# Reading a minibinder interface on a bacterial DNA ligase-like protein

## The starting design

Our starting design is a helical minibinder of 73 residues, modelled against a putative DNA ligase-like protein from bacteria.

Target: MALQEYNRKRDFRKTSEPKGKKAASNGELPLFVIQKHAASRLHYDVRIEHKGVLVSFAVPKEPSMSLSVKRLAIHVEDHPLDYAAFEGDIPEGEYGAGHVVIWDKGTYSYPGVSDRTEISKRVEHGIRKGHILVELHGVKLKGRFSFIKLKNDDQKGDNWLFFRTGMKMRMLLKCARLILLQ

Starting binder: SAERERRARRNRRRLRRLADEYGFSPAQRERLRRLFDFIDAIGPGEEFADEVFFLIRALGGDLDALARFMEDL

Structure prediction before any mutation:
Amino acid sequence: MALQEYNRKRDFRKTSEPKGKKAASNGELPLFVIQKHAASRLHYDVRIEHKGVLVSFAVPKEPSMSLSVKRLAIHVEDHPLDYAAFEGDIPEGEYGAGHVVIWDKGTYSYPGVSDRTEISKRVEHGIRKGHILVELHGVKLKGRFSFIKLKNDDQKGDNWLFFRTGMKMRMLLKCARLILLQ
Amino acid sequence: SAERERRARRNRRRLRRLADEYGFSPAQRERLRRLFDFIDAIGPGEEFADEVFFLIRALGGDLDALARFMEDL
Repeated sequence: MALQEYNRKRDFRKTSEPKGKKAASNGELPLFVIQKHAASRLHYDVRIEHKGVLVSFAVPKEPSMSLSVKRLAIHVEDHPLDYAAFEGDIPEGEYGAGHVVIWDKGTYSYPGVSDRTEISKRVEHGIRKGHILVELHGVKLKGRFSFIKLKNDDQKGDNWLFFRTGMKMRMLLKCARLILLQ
Repeated sequence: SAERERRARRNRRRLRRLADEYGFSPAQRERLRRLFDFIDAIGPGEEFADEVFFLIRALGGDLDALARFMEDL
């Protein structure tokens, strides 16, 4: 079910992309990967492991550690776990034709939590509520990142924002919350 | 300081425009007024105010969602 759309879009006789199949999760923390995709429009695919697949977002602009940067992230179909290691060419005529390289990779956790089962519960809740919170442990991206689902009546795509929140701002926002609830 | 007061007036204008845009109730406007009084009172208020305005817009004016976001961080 989760990978049916991925498999439907591809002709595996023509592409070297991995066939969509479930893979056993390994390691203590779930994976993330960001793949730079030189297609007709350059974009970055931000993917996080969740329940045996890669929950995936197409991000038109380069992800950043800058605290002032808020990136558009378009939620797209799930990808198989094996896709996290994919680099190479997707042939012209195939879905997503272009060149793929890994831009960043690592694991992620949830703030204060390093148990896979509890992380999975928090991410599942975040997908449902429209706010996915992760602590990224990448080569390039490290720290507290959020995906926030945008609420608008224009139904072009499933649009989210992807951005980092620094420790000082988190402390200030927690204080602000107490005032806001009064 | 005169600069702090200018920033506070600017933030109040921004908040008024935002409240009109989302149609905030008198109770919601009072909650936000108290919040921005706090923001204006602390030293790094400008960056803090900008982030709070960003979050309100990103969350579609849903102040309960804002409080949940702030709690989870």

The binder's helices 2, 3 and 4 gather around the target helix running from Lys168 to Leu181. Helices 3 and 4 also reach target strands bearing His131, Ile148 and Phe163. The contacts are largely hydrophobic, with scattered salt bridges and hydrogen bonds.

Every structure and every effect on binding here comes from computation, not experiment. Each trial mutates the best design so far, which we call the reference.

## The helical face and the C-terminal tail

Trial 1 is F54W/M70E. The binder's Phe54 rests on target Lys70, Leu161 and Phe163, and its Met70 on target Leu173, Ala176 and Arg177. How would you describe the impact on binding?

Prediction: strongly negative, with no reliable bound structure. Glutamate may bury a charge against hydrophobic surface, and tryptophan may be too bulky, but we cannot separate the two.

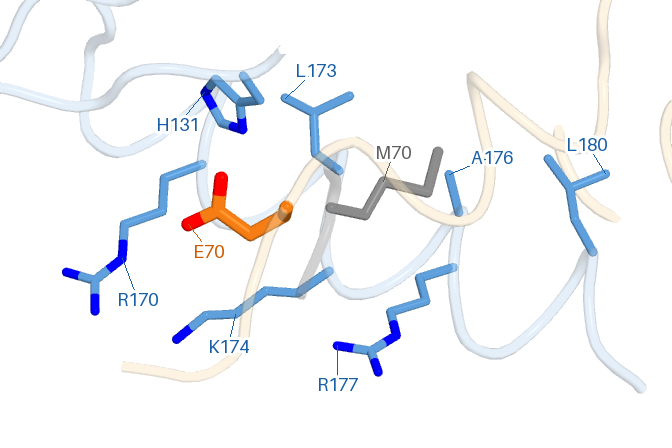
M70E is shown with target Leu173, Ala176 and Arg177, the old side chain in gray, the new in orange and target residues in blue. These views use one predicted model apiece and draw its polar contacts as dashes; some don't hold up in repeat predictions, and the text doesn't count them.

Trial 2 is R31Q/E51Q. Binder Arg31 hydrogen-bonds to the target's Leu180 backbone, while Glu51 forms a salt bridge with target Lys70 and touches Met169. Does this push the predicted affinity up or down?

Prediction: far down. Gln31 keeps its hydrogen bond and Gln51 still touches Met169, but the salt bridge disappears, a plausible cause. Binder Glu71 also loses its backbone hydrogen bond to target Lys174.

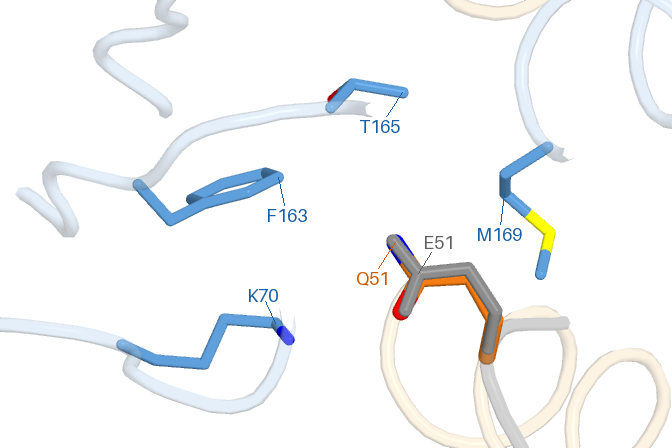
E51Q is shown with target Lys70 and Met169.

Trial 3, E51I/L73F, changes the same glutamate and the binder's last residue, Leu73, which lies against target Arg170 and Leu173 and makes a backbone hydrogen bond to Lys174. Would you expect weaker or stronger binding than the reference?

Prediction: much weaker. Ile51 meets target Lys70, Phe163 and Met169, and Phe73 shifts toward His131, Ile148 and Phe163. The new packing apparently cannot repay the losses, which again include the Lys70 salt bridge and hydrogen bonding to Lys174.

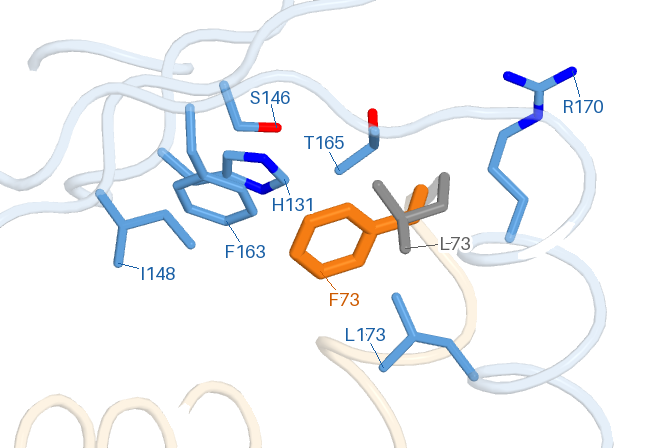
L73F is shown with target His131, Ile148, Phe163 and Leu173.

Trial 4, L55Y/L73N, replaces that terminal leucine along with binder Leu55, which contacts target Leu173 from helix 3. Could this cost the binder some of its modelled grip?

Prediction: yes, a great deal, and no dependable pose emerges. Both mutations put polar groups where leucine met the target's Leu173, so either could be responsible.

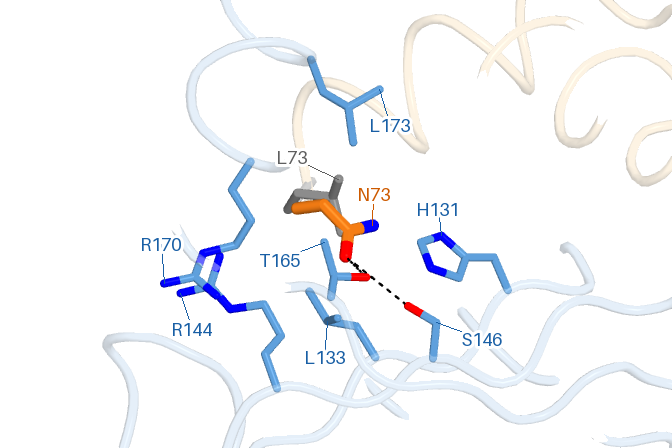
L73N is shown with target Arg170 and Leu173.

Trial 5 is F38V/E47A. Binder Phe38 covers target Cys175 and Ile179, whereas Glu47 only grazes Met169. What do you predict for complex formation?

Prediction: it is heavily disfavoured, and the binder cannot be placed with confidence. Valine may be too short to replace the ring, although the glutamate's removal could contribute.

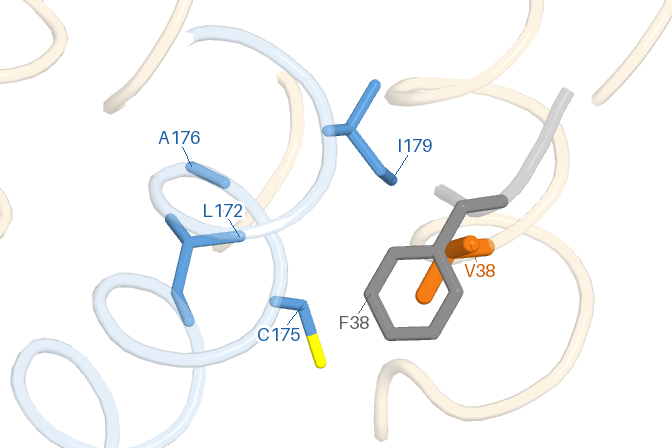
F38V is shown with target Cys175 and Ile179.

Trial 6 is L73R alone, at the binder leucine beside target Arg170, Leu173 and Lys174. How would you describe its effect on binding?

Prediction: sharply negative, with no trustworthy pose. A positive charge may be unwelcome near Arg170 and Lys174. Since the phenylalanine and asparagine variants also fared badly, albeit with partner mutations, leucine's size and shape may matter too.

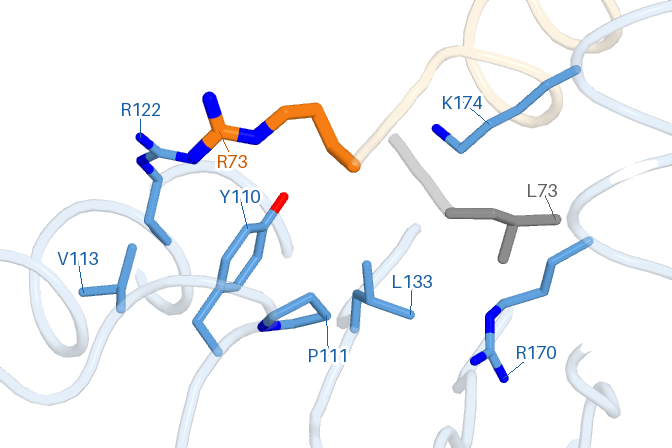
The L73R variant is laid onto the earlier design's pose, with target Arg170 and Lys174.

## The loop before helix 3 and the surrounding helices

Trial 7 is P44E. The binder's Pro44 sits in the loop between helices 2 and 3, against target Lys168. Does the predicted affinity rise or fall?

Prediction: it rises. Glu44 forms a salt bridge with Lys168 and also touches target Leu172. The likely gain is a complementary charge where proline offered only packing. P44E is carried forward as the new reference.

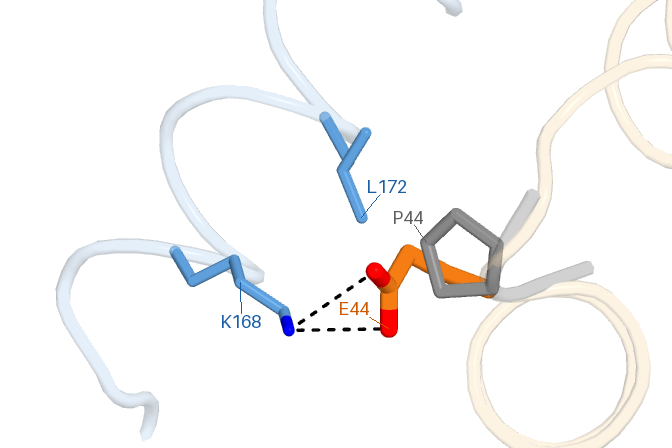
P44E is shown with target Lys168 and Leu172.

Trial 8 is L35F/L55M. Binder Leu35 leans on target Ala176, and Leu55 on target Leu173. Should this variant bind more weakly or more strongly than the reference?

Prediction: far more weakly, without a convincing bound model. Both replacements are hydrophobic, so shape is the likelier problem. Phenylalanine may crowd the target helix, or flexible methionine may fit less snugly.

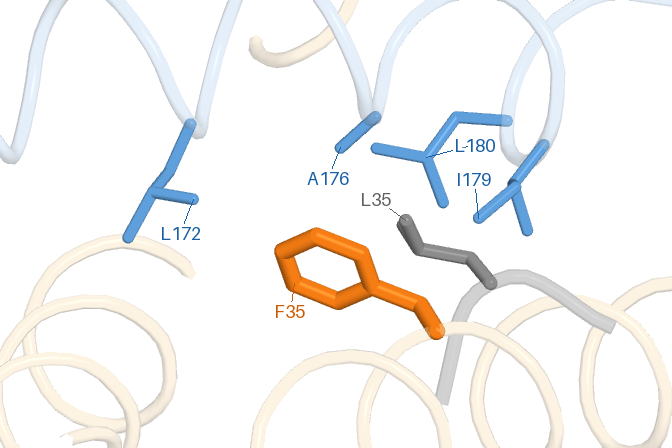
L35F is shown with target Ala176, Ile179 and Leu180.

Trial 9 is F48I/L55A, both in the binder's helix 3. In the reference, Phe48 contacts target Leu172 and Ala176, and Leu55 contacts Leu173. Could the modelled grip suffer?

Prediction: yes, severely, and the pose becomes uncertain. Shrinking both side chains probably leaves gaps against the target helix, though their separate costs are unknown.

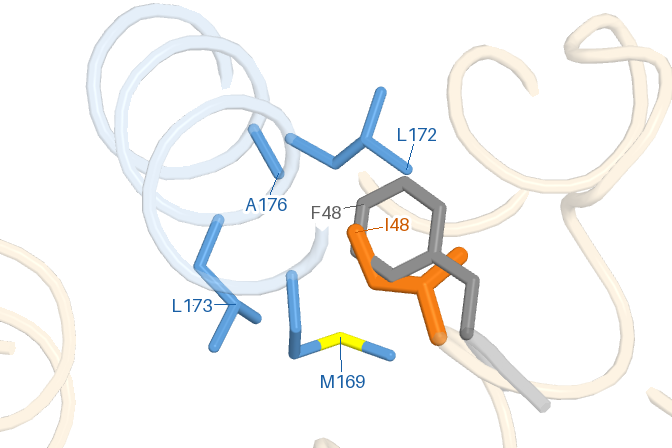
F48I is shown with target Leu172, Leu173 and Ala176.

Trial 10 is A67F/M70L, in helix 4. Binder Ala67 makes a backbone hydrogen bond to target Arg177, and Met70 lies across Leu173, Ala176 and Arg177. What should happen to complex formation?

Prediction: it is strongly disfavoured, and no reliable arrangement is found. The added ring may obstruct the close approach to Arg177, or branched leucine may fit poorly in methionine's place.

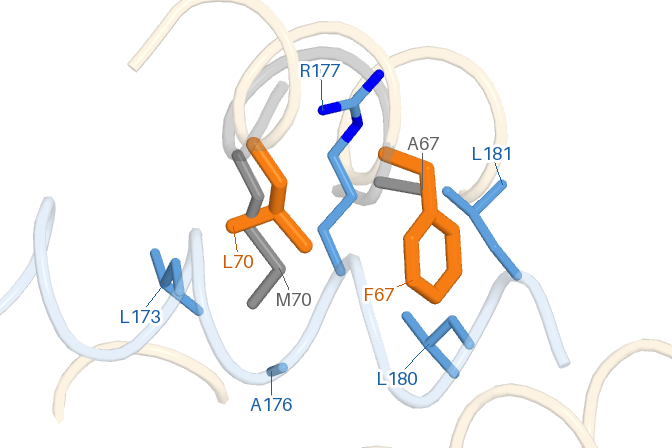
A67F/M70L is shown with target Leu173, Ala176 and Arg177.

## Near the target's Leu180 and His131

Trial 11 is R31E, changing the binder arginine that hydrogen-bonds to the target's Leu180 backbone. What impact on binding do you expect?

Prediction: negative. Glu31 merely brushes target Ile179, Leu180 and Gln182, and the hydrogen bond is gone. Arginine and glutamine can both donate one to a backbone carbonyl, but glutamate ordinarily cannot, which probably explains the decline.

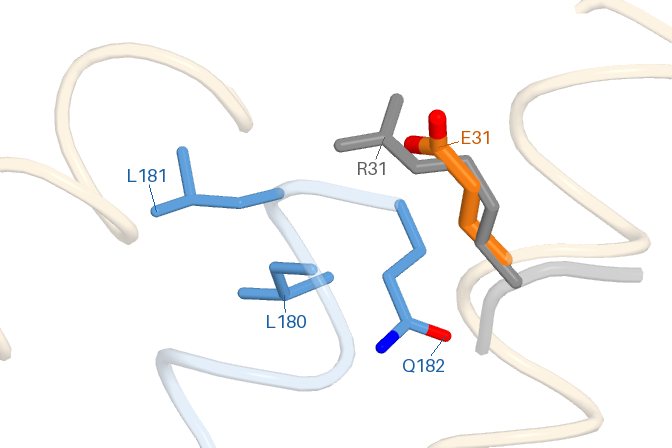
R31E is shown with target Leu180 and Gln182.

Trial 12 is L35V/F69H. Binder Leu35 touches target Ala176, while Phe69 sits on the strand residues His131, Ile148 and Phe163. Which way does the predicted affinity move?

Prediction: up. Val35 settles against target Ile179 and Leu180. His69 gives up Ile148 and Phe163 but stays against His131 and hydrogen-bonds to it, while binder Leu55 now reaches Phe163. A closer fit, the new polar contact, or both may be responsible. Both mutations join P44E in the reference.

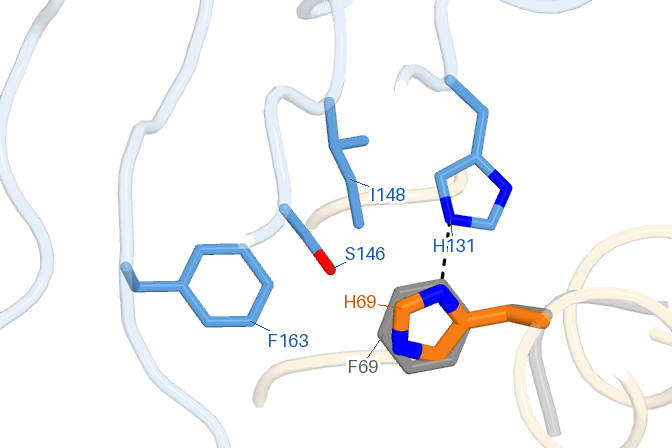
F69H is shown with target His131, Ile148 and Phe163.

## Along the target helix

Trial 13 is F38Y, at the binder ring covering target Cys175 and Ile179. Would you expect weaker or stronger binding than the reference?

Prediction: probably neither; they are roughly equal. Tyr38 keeps the same partners, suggesting that the ring does the work and the hydroxyl adds little. The reference retains phenylalanine.

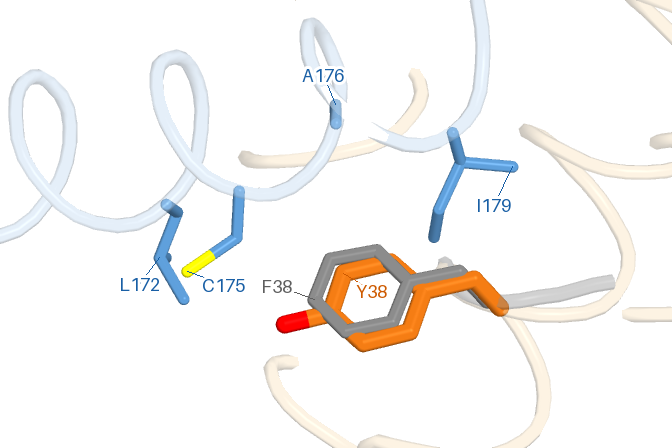
F38Y is shown with target Cys175 and Ile179.

Trial 14 is I42V. The binder's Ile42, in helix 2, makes only glancing contact with target Leu172. Could the mutation loosen the modelled grip?

Prediction: no, it stays about as before. Val42 is just as peripheral, so the missing methyl group presumably matters little. The reference keeps isoleucine.

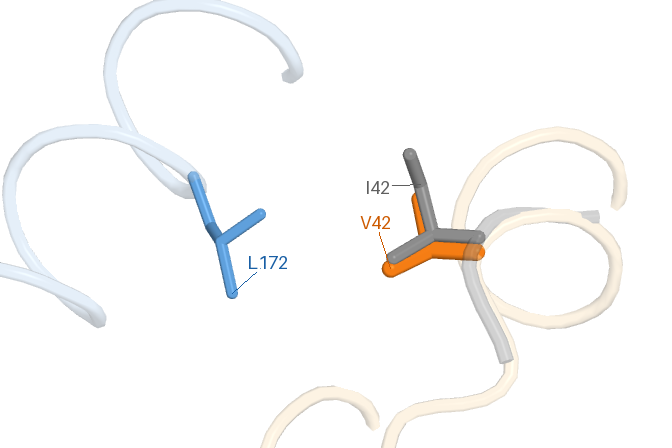
I42V is shown with target Leu172.

Trial 15 is V35A/F48Y. Binder Val35 contacts target Ile179 and Leu180, and Phe48 now spans Met169, Leu172, Leu173 and Ala176. What do you predict for complex formation?

Prediction: it is greatly disfavoured, leaving no credible pose. Alanine may be too small to maintain the packing, or tyrosine's hydroxyl may be buried without a partner.

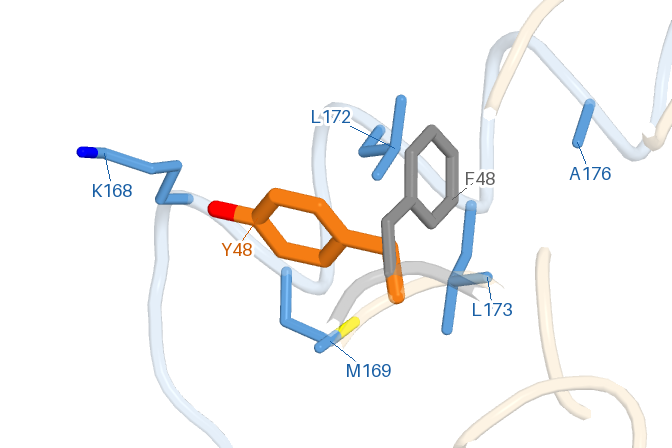
F48Y is shown with target Met169, Leu172, Leu173 and Ala176.

Trial 16 is D72P. Binder Asp72, at the end of helix 4, lightly touches target Tyr110, Pro111, Leu133 and Lys174. How would you describe the impact on binding?

Prediction: strongly negative. Pro72 only skims target Arg177. Binder Glu71 loses its backbone hydrogen bond to Lys174, and Phe48 and Leu55 lose contact with target Ala176 and Phe163, respectively. Proline probably distorts the helix end, so even a lightly contacting position can matter.

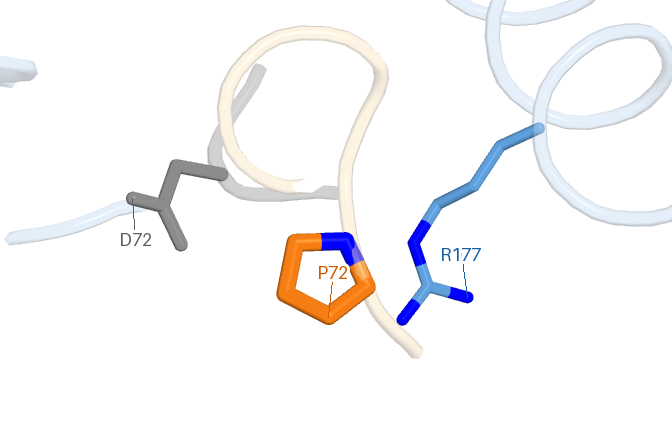
D72P is shown with target Arg177, the old binder laid onto the new pose.

## What this target wants

The best design overall is L35V/P44E/F69H, which has a confidently modelled interface and is predicted to bind better than the start.

Final binder: SAERERRARRNRRRLRRLADEYGFSPAQRERLRRVFDFIDAIGEGEEFADEVFFLIRALGGDLDALARHMEDL

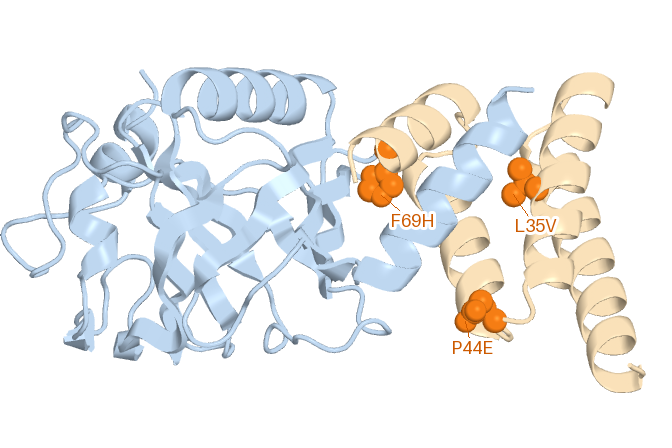
The final complex is shown with the target in pale blue, the binder in pale orange and the side chains that differ from the start as orange spheres.

The predictions favour a closely fitted hydrophobic face: binder Val35, an aromatic ring at 38, Phe48, Leu55 and Met70 around the target helix, with Phe54 on the neighbouring strand and Leu73 at the tail. Much of this evidence comes from paired mutations, so individual requirements remain tentative.

Around that face, they favour acidic side chains at binder positions 44 and 51 for target Lys168 and Lys70, and a donor such as Arg31 for the target's Leu180 backbone. Binder His69, facing target His131, is favoured in combination with Val35.

Tyrosine at binder position 38 and valine at 42 appear tolerated. The predictions argue against glutamate at 31, proline at 72 and arginine at 73 and, less directly, against removing the charge at 51 or putting polar groups, excess bulk or gaps into the hydrophobic face.